User: The target is a bacterial polynucleotide kinase, possibly just one domain of it, and the binder is a 66-residue minibinder.

Target sequence: MDGWIGVDLDGTLAHLGGYKGMDFIGSPITVMVNRVKRWLELGIRVKILTARVADDPDGHNKKVIEAYLKQHVGQVLEITCQKDMNMFELWDDRCVQVVKNTGLRVGEERRIHTREAAAR

Starting design: RRLYFDFYDSPDFRVFRQMLRAYDDLAELIEALAADGDDGGAVFYRAIRKELAKFLKKLYKRLRRQ

Predicted complex (target, then binder):
């Protein structure tokens, strides 16, 4: 099994302050860059999971991101817009985490138990 | 037959992820202690983090073989 952590670019690894075209990536978010570096040191596979490469037929957007990664992370990482069966963790500023097999957001199960206990 | 999703939700993989979070938290604690001038605390937790890194590498290698 060759599991990987998916990390979003804009708003997660790089500051997102507004649209400035596909050639611009914001400054690195230091705490997140340091996490990625630590995971790579452990031998954990990390991919950048970004919409920027969803429509990138000549690979230009990918090359811009690769240069950014070389500069701020110190190595080129895999870049994708698709997850696969080996993604075991996702870091994304627009994520809502759900509790497995429940459809509930993390924290919602506590509110349900509290209402049921009060109704007794 | 174990599906990929069931594998990453296994008890031992959950332990790995919990330890990985602790590893990240230790790195942040060490930085905060150093910034506050508590060099003794930073040295202490660096040693603990080093041992945790060794165990994480072993556990991840074991999980990858499954």
């Amino acid at each position: 099994m060759d599991g990987w952590i998916g990390v979003d670019l804009d708003g997660t690894l790089a500051h997102l302050g507004g649209y400035k075209g596909m050639d611009f990536i914001g400054s690195p978010i230091t705490v997140m860059v340091n996490r990625v570096k630590r995971w790579l040191e452990l031998g954990i596979r990390v991919k950048i999971l970004t919409a920027r490469v969803a429509d990138d037929p000549d690979g230009h957007n990918k090359k811009v991101i690769e240069a950014y990664l070389k500069q701020h992370v110190g190595q080129v990482l895999e870049i994708t817009c698709q997850k696969d069966m080996n993604m075991f963790e996702l870091w994304d500023d627009r994520c809502v985490q759900v509790v497995k097999n429940t459809g509930l957001r993390v924290g919602e199960e506590r509110r349900i138990h509290t209402r049921e206990a009060a109704a007794r | 037959r174990r599906l990929y999703f069931d594998f990453y939700d296994s008890p031992d993989f959950r332990v790995f992820r919990q330890m990985l979070r602790a590893y990240d938290d230790l790195a942040e604690l060490i930085e905060a202690l150093a910034a506050d001038g508590d060099d003794g605390g930073a040295v202490f937790y660096r040693a603990i983090r080093k041992e945790l890194a060794k165990f994480l590498k072993k556990l991840y290698k074991r999980l990858r073989r499954q």

How does the binder sit?

Advisor: Its first helix lies against the target's Met1, Gly3, Asn86 and Phe88. The second runs from Phe88 and Glu89 across Ile44 to the target helix carrying Arg35, Arg38, Trp39 and Leu42. The third covers Leu42 through Ile44 and reaches the target's N-terminus. All structures and mutation effects here are computed predictions, not measurements.

User: With F5L in the binder's first helix, is it predicted to attach better?

Advisor: No, about as before. Phe5 has no steady target contact, while leucine rests against the target's Met85. That added hydrophobic contact brings no clear gain, so the starting design remains the parent sequence, the best so far and the basis for the next mutation.

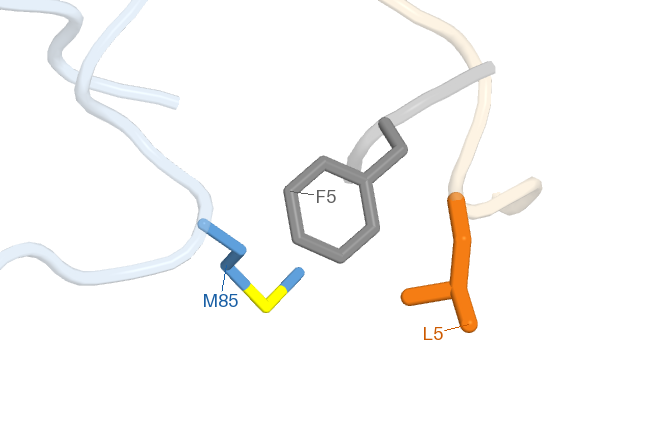
F5L near the target's Met85, with the old binder overlaid on the new pose, the old side chain gray, the new one orange and target residues blue. Here and below, any dashes link polar atoms that lie close in one sampled model; the text follows the consensus of the predictions, so the two can differ.

User: Does E28S, in the second helix, reduce the predicted affinity?

Advisor: No, it stays about level. Glu28 forms a salt bridge with the target's Arg35. Serine loses it, while the binder's Asp24 settles against Arg35. The bridge seems dispensable, but the parent stays unchanged.

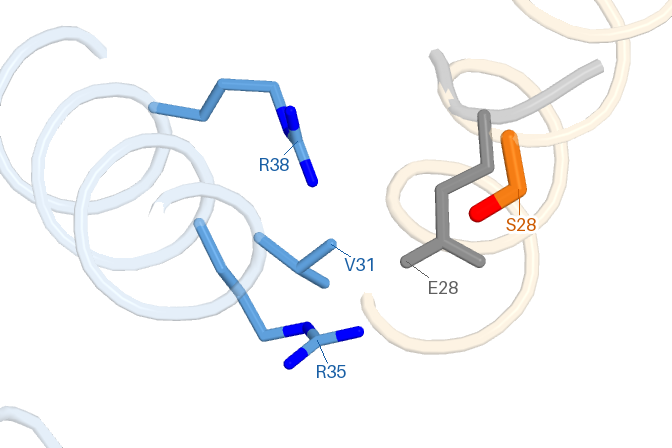
E28S with the target's Val31, Arg35 and Arg38.

User: Does the neighbouring A27K make the modelled binder stickier?

Advisor: No, less sticky, so Ala27 stays. Alanine sits against the target's Arg38, where a long, positive lysine could bring crowding and repulsion. That is only an inference, since this design has no reliable pose.

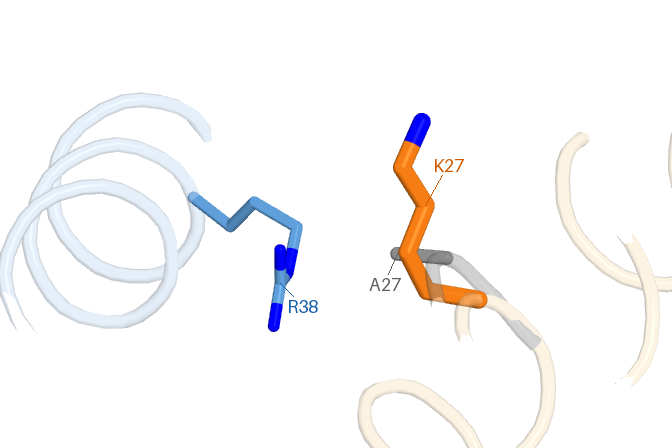
A27K with the target's Arg38.

User: Do F5M, Y8E and Y60H together improve predicted attachment?

Advisor: No, it attaches less well, and none is kept. In the parent, Tyr8 lies against the target's Met1, Gly3, Asn86 and Phe88, hydrogen bonding to Asn86. Tyr60, in the third helix, bonds to the Gly3 backbone and covers Gly43 and Ile44. Losing these tyrosines plausibly matters more than losing Phe5, but the new pose is uncertain and the mutations cannot be separated.

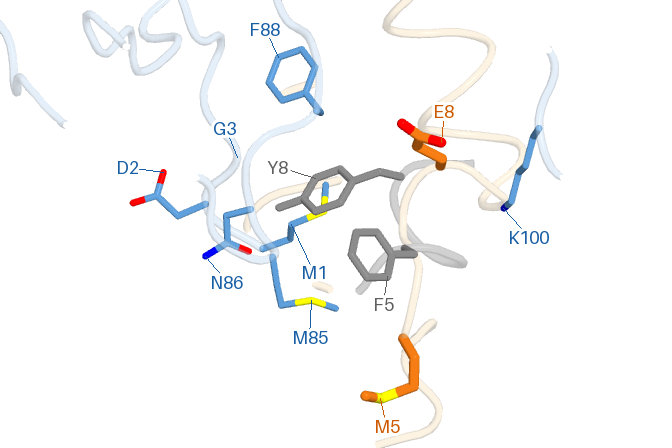
Y8E and F5M with the target's Met1, Gly3, Met85, Asn86 and Phe88.

User: Does K57F, in the third helix, lower the computed affinity?

Advisor: Yes, it lowers it, so Lys57 stays. Lysine lies against the target's Leu42. Phenylalanine might seem a natural partner for leucine, but no trustworthy pose emerges, so contacts cannot explain the loss.

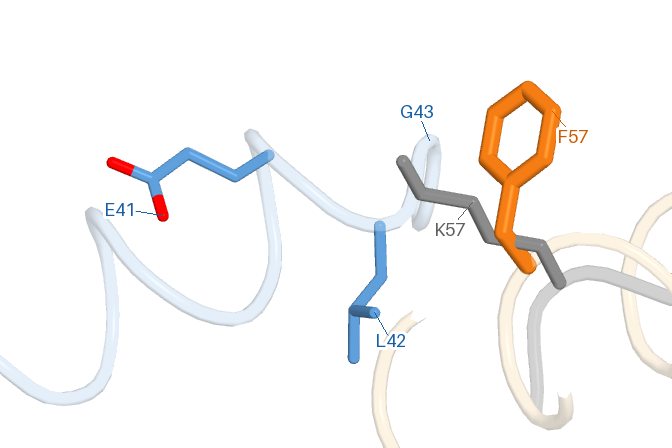
K57F with the target's Glu41, Leu42 and Gly43.

User: Is the binder predicted to be stickier with R2I, V15S and K57R?

Advisor: Yes, much stickier, and this becomes the parent sequence. Arg57 keeps the contact with the target's Leu42 and adds a hydrogen bond to the Glu41 backbone, which suits arginine's long reach and donor-rich tip. Binder positions 2 and 15 have no steady contact before or after. Elsewhere, the binder's Arg14 no longer sits near the like-charged target Lys100, and its Phe16 leaves Phe88. Arg57 is a tempting explanation, but no design isolates it.

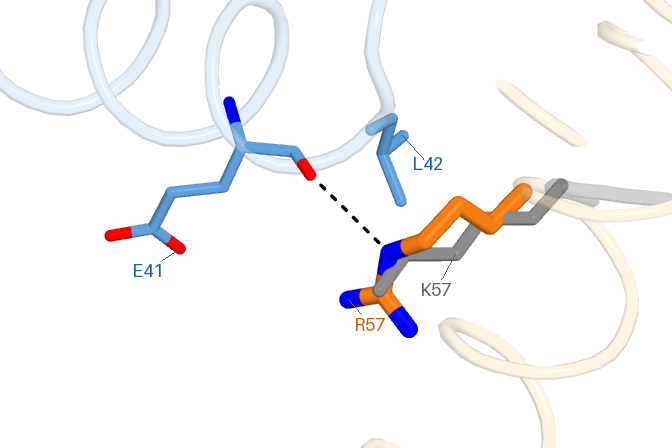
K57R with the target's Glu41 and Leu42.

User: Does the model attach better with E31D, in the second helix?

Advisor: No, about the same. Glu31 only grazes the target's Asn34 and Arg38, and the shorter aspartate makes no steady contact, so little is lost. The parent keeps Glu31.

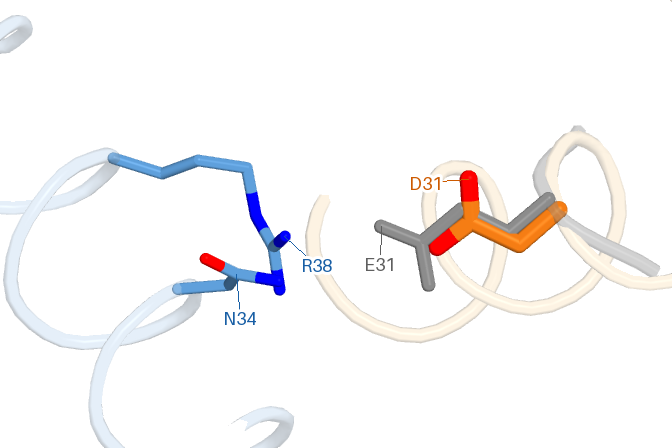
E31D with the target's Asn34 and Arg38.

User: Do R21Q, D24T and A27G, all in that helix, reduce predicted affinity?

Advisor: Yes, they reduce it, and the set is dropped. Gln21 loses arginine's salt bridge with the target's Glu89 and its contact with Trp91. Thr24 keeps aspartate's hydrogen bond to Trp39 and touches Arg35, but gives up the Arg38 salt bridge and the packing against Trp39. Gly27 hardly reaches Arg38, which now pairs with the binder's Glu31. The binder's Leu20 also leaves Trp39. No one mutation can be blamed from this design.

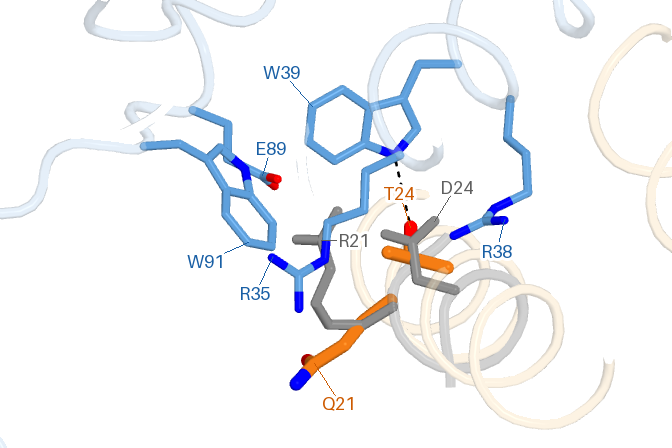
D24T and R21Q with the target's Arg35, Arg38, Trp39, Glu89 and Trp91.

User: Does A27G alone make it stickier in the prediction?

Advisor: Yes, stickier, and Gly27 joins the parent sequence. Alanine's contact with the target's Arg38 mostly disappears, as does the binder's Asp24 salt bridge to it. However, the binder's Glu28 now meets Val31, and its Glu31 hydrogen bonds to Asn34. Glycine usually destabilizes a helix, but removing the methyl group may let this stretch settle better against the target.

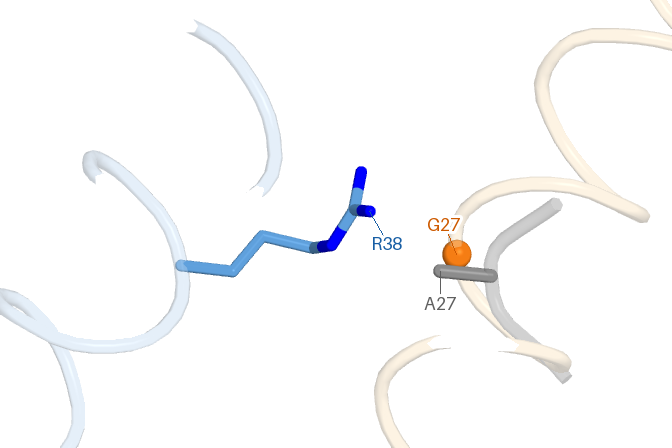
A27G with the target's Arg38.

User: Is attachment predicted to improve with R21Q, E31D and Y60R?

Advisor: No, it weakens, and the parent stands. Gln21 again loses the target's Glu89 and Trp91. Asp31 holds the Arg38 salt bridge but loses Asn34. Arg60 touches Met1 and bonds to the Gly43 backbone, abandoning Gly3 and Ile44. The binder's Asp24 gains salt bridges with Arg35 and Arg38, which evidently do not make up for the combined losses.

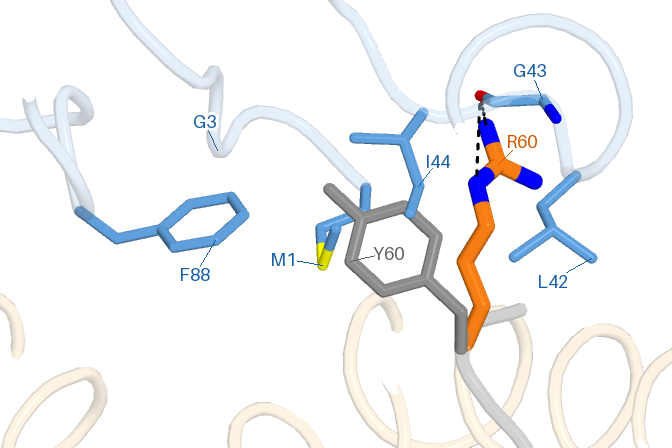
Y60R with the target's Met1, Gly3, Gly43 and Ile44.

User: Does D24T by itself reduce the modelled affinity?

Advisor: Yes, sharply, so Asp24 stays. Threonine still hydrogen bonds to the target's Trp39, but rests against Arg35 instead of the tryptophan. The contacts change little for so large a loss. Perhaps the negative charge matters near Arg35 and Arg38, or branched threonine fits the helix poorly.

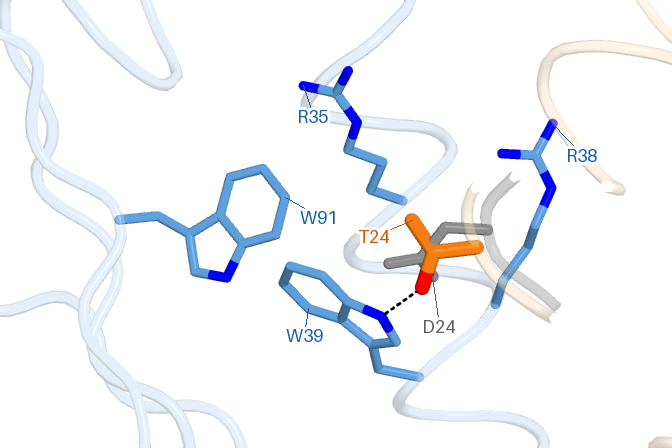
D24T with the target's Arg35, Arg38, Trp39 and Trp91.

User: Does Y60Q make the binder stickier, as computed?

Advisor: No, less sticky, and it is not kept. Glutamine bonds to the target's Leu42 backbone but loses tyrosine's bond to Gly3 and its cover over Gly43 and Ile44. The binder's Tyr4 and Phe7 also leave Met1, which its Phe16 now touches. The ring may help organize this whole corner.

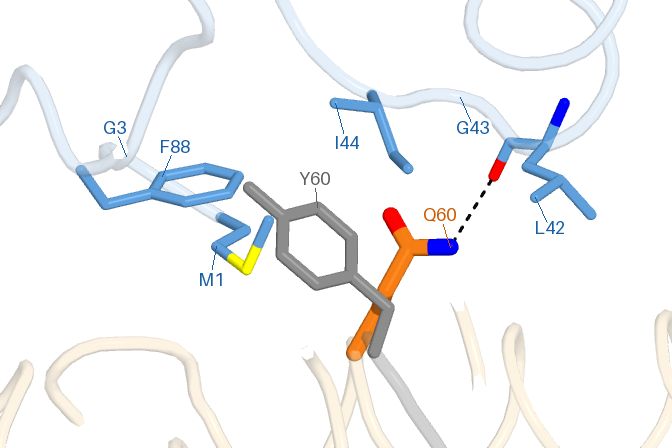
Y60Q with the target's Gly3, Leu42, Gly43 and Ile44.

User: With Y60R alone, is the binder expected to attach better?

Advisor: No, less well, so Tyr60 stays. Arginine touches the target's Met1 and Gly43 and bonds to the backbones of Leu42 and Gly43. Like glutamine, though, it misses Gly3 and Ile44, and Met1 loses the binder's Tyr4 and Phe7, along with its backbone bond to Arg64. New hydrogen bonds apparently cannot replace the tyrosine's fit.

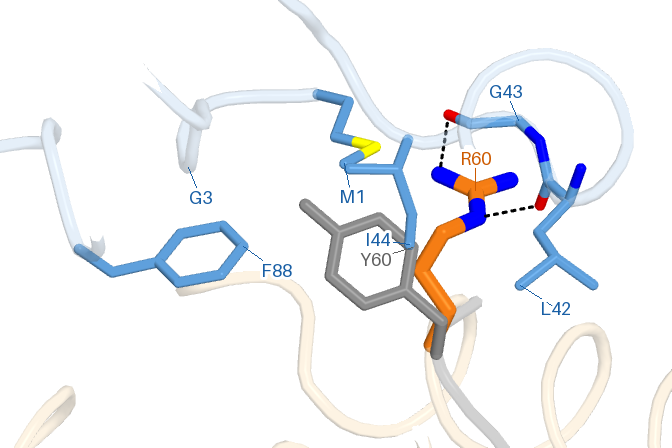
Y60R with the target's Met1, Gly3, Leu42, Gly43 and Ile44.

User: Now that the parent has Gly27, does E31D reduce predicted affinity?

Advisor: No, it leaves it about as is, and Glu31 stays. Aspartate keeps the salt bridge with the target's Arg38 but loses Asn34, and the binder's Arg64 loses its bridge to Asp2. The Asn34 contact therefore seems unlikely to explain the benefit of Gly27.

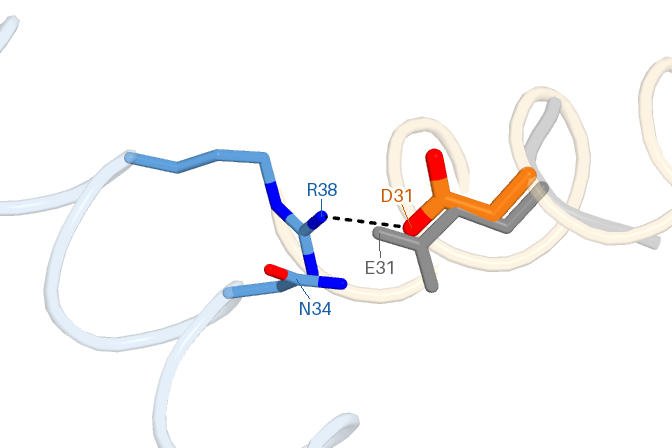
E31D with the target's Asn34 and Arg38.

User: Does Y8V, in the first helix, give a stickier model?

Advisor: No, a far less sticky one, so Tyr8 stays. Tyrosine lies against the target's Gly3, Asn86 and Phe88, hydrogen bonding to Asn86 and the Gly3 backbone. Valine, short and without a hydroxyl, holds none of these. The binder's Tyr4 gains a bond to the Met85 backbone and its Phe16 meets Phe88, apparently with little compensation.

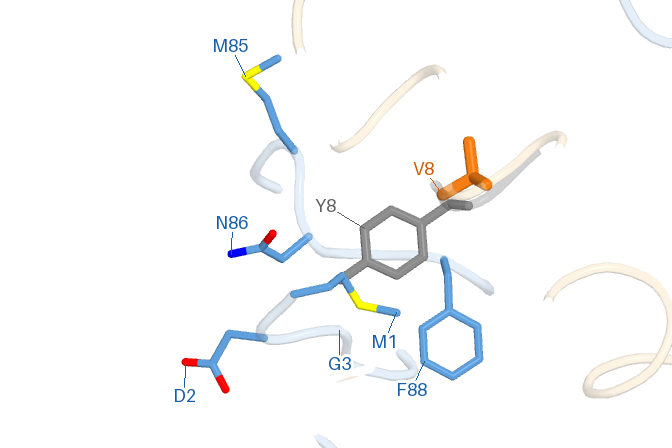
Y8V with the target's Gly3, Met85, Asn86 and Phe88.

User: Do L3R, E28D and A34R improve the predicted attachment?

Advisor: No, it is about as before, and none is carried forward. Leu3, in the binder's opening loop, only brushes the target's Met1, and neither new arginine makes steady contact. Asp28 leaves Val31 but pairs with both Arg35 and Arg38. The binder's Arg49 gains a salt bridge with Glu41, while its Phe5 loses Met85 and its Glu31 loses Asn34. These changes may cancel or simply matter little.

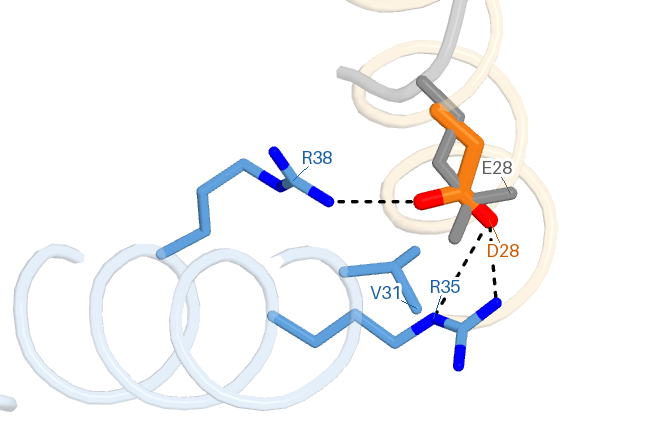
E28D with the target's Val31, Arg35 and Arg38.

User: Does G27Q reduce the computed affinity?

Advisor: Yes, it reduces it, and Gly27 stays. Glutamine restores packing against the target's Arg38, but the binder's Glu28 leaves Val31, its Glu31 loses the Asn34 hydrogen bond and its Tyr4 leaves Asn86. Together with the alanine and lysine results, this suggests that a side chain here gets in the way.

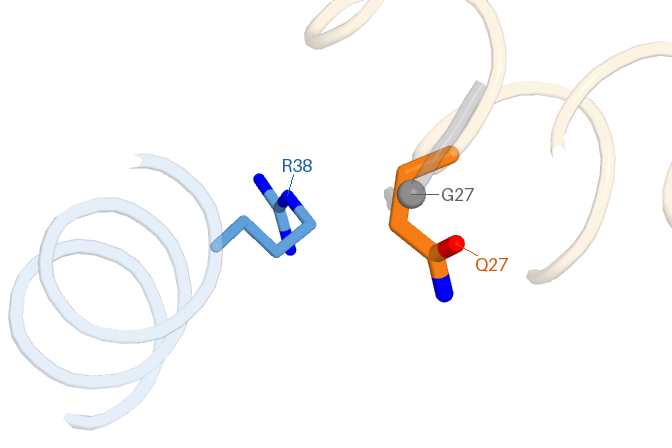
G27Q with the target's Arg38.

User: Which design is best overall?

Advisor: The one carrying R2I, V15S, A27G and K57R. It is predicted to bind far better than the start, with a confidently modelled interface.

Final design: RILYFDFYDSPDFRSFRQMLRAYDDLGELIEALAADGDDGGAVFYRAIRKELAKFLRKLYKRLRRQ

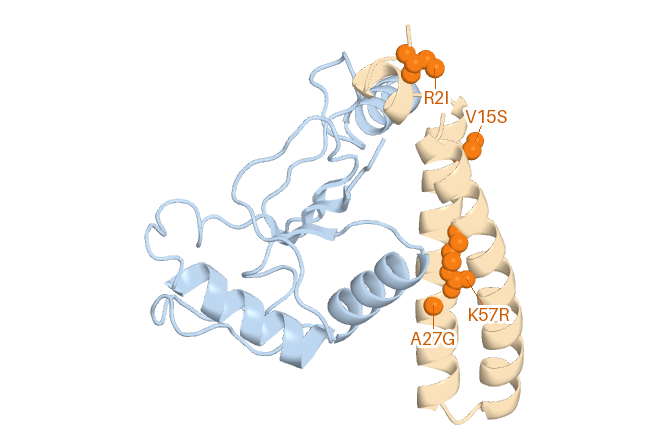
The final complex, with the target pale blue, the binder pale orange and side chains that differ from the start as orange spheres.

User: What does this target want from a binder?

Advisor: The predictions favor tyrosines at binder positions 8 and 60, each combining a broad ring with a hydrogen bond to the target's Gly3 backbone. They favor aspartate at 24, against Trp39, and glycine at 27, beside Arg38. Arginine suits 57, beside Glu41 and Leu42, though its benefit appears only alongside other mutations.

The binder's Phe13, Phe16, Leu20, Tyr23 and Leu56 supply hydrophobic cover for the target's Phe88, Ile44, Trp39 and Leu42, while its Arg17 and Arg21 pair with Glu89. None of these is tested alone. Binder positions 5, 28 and 31 look more tolerant.

The predictions argue against replacing either key tyrosine, or putting threonine at 24, bulk at 27 or phenylalanine at 57. Extra salt bridges or hydrogen bonds do not appear to make up for lost packing.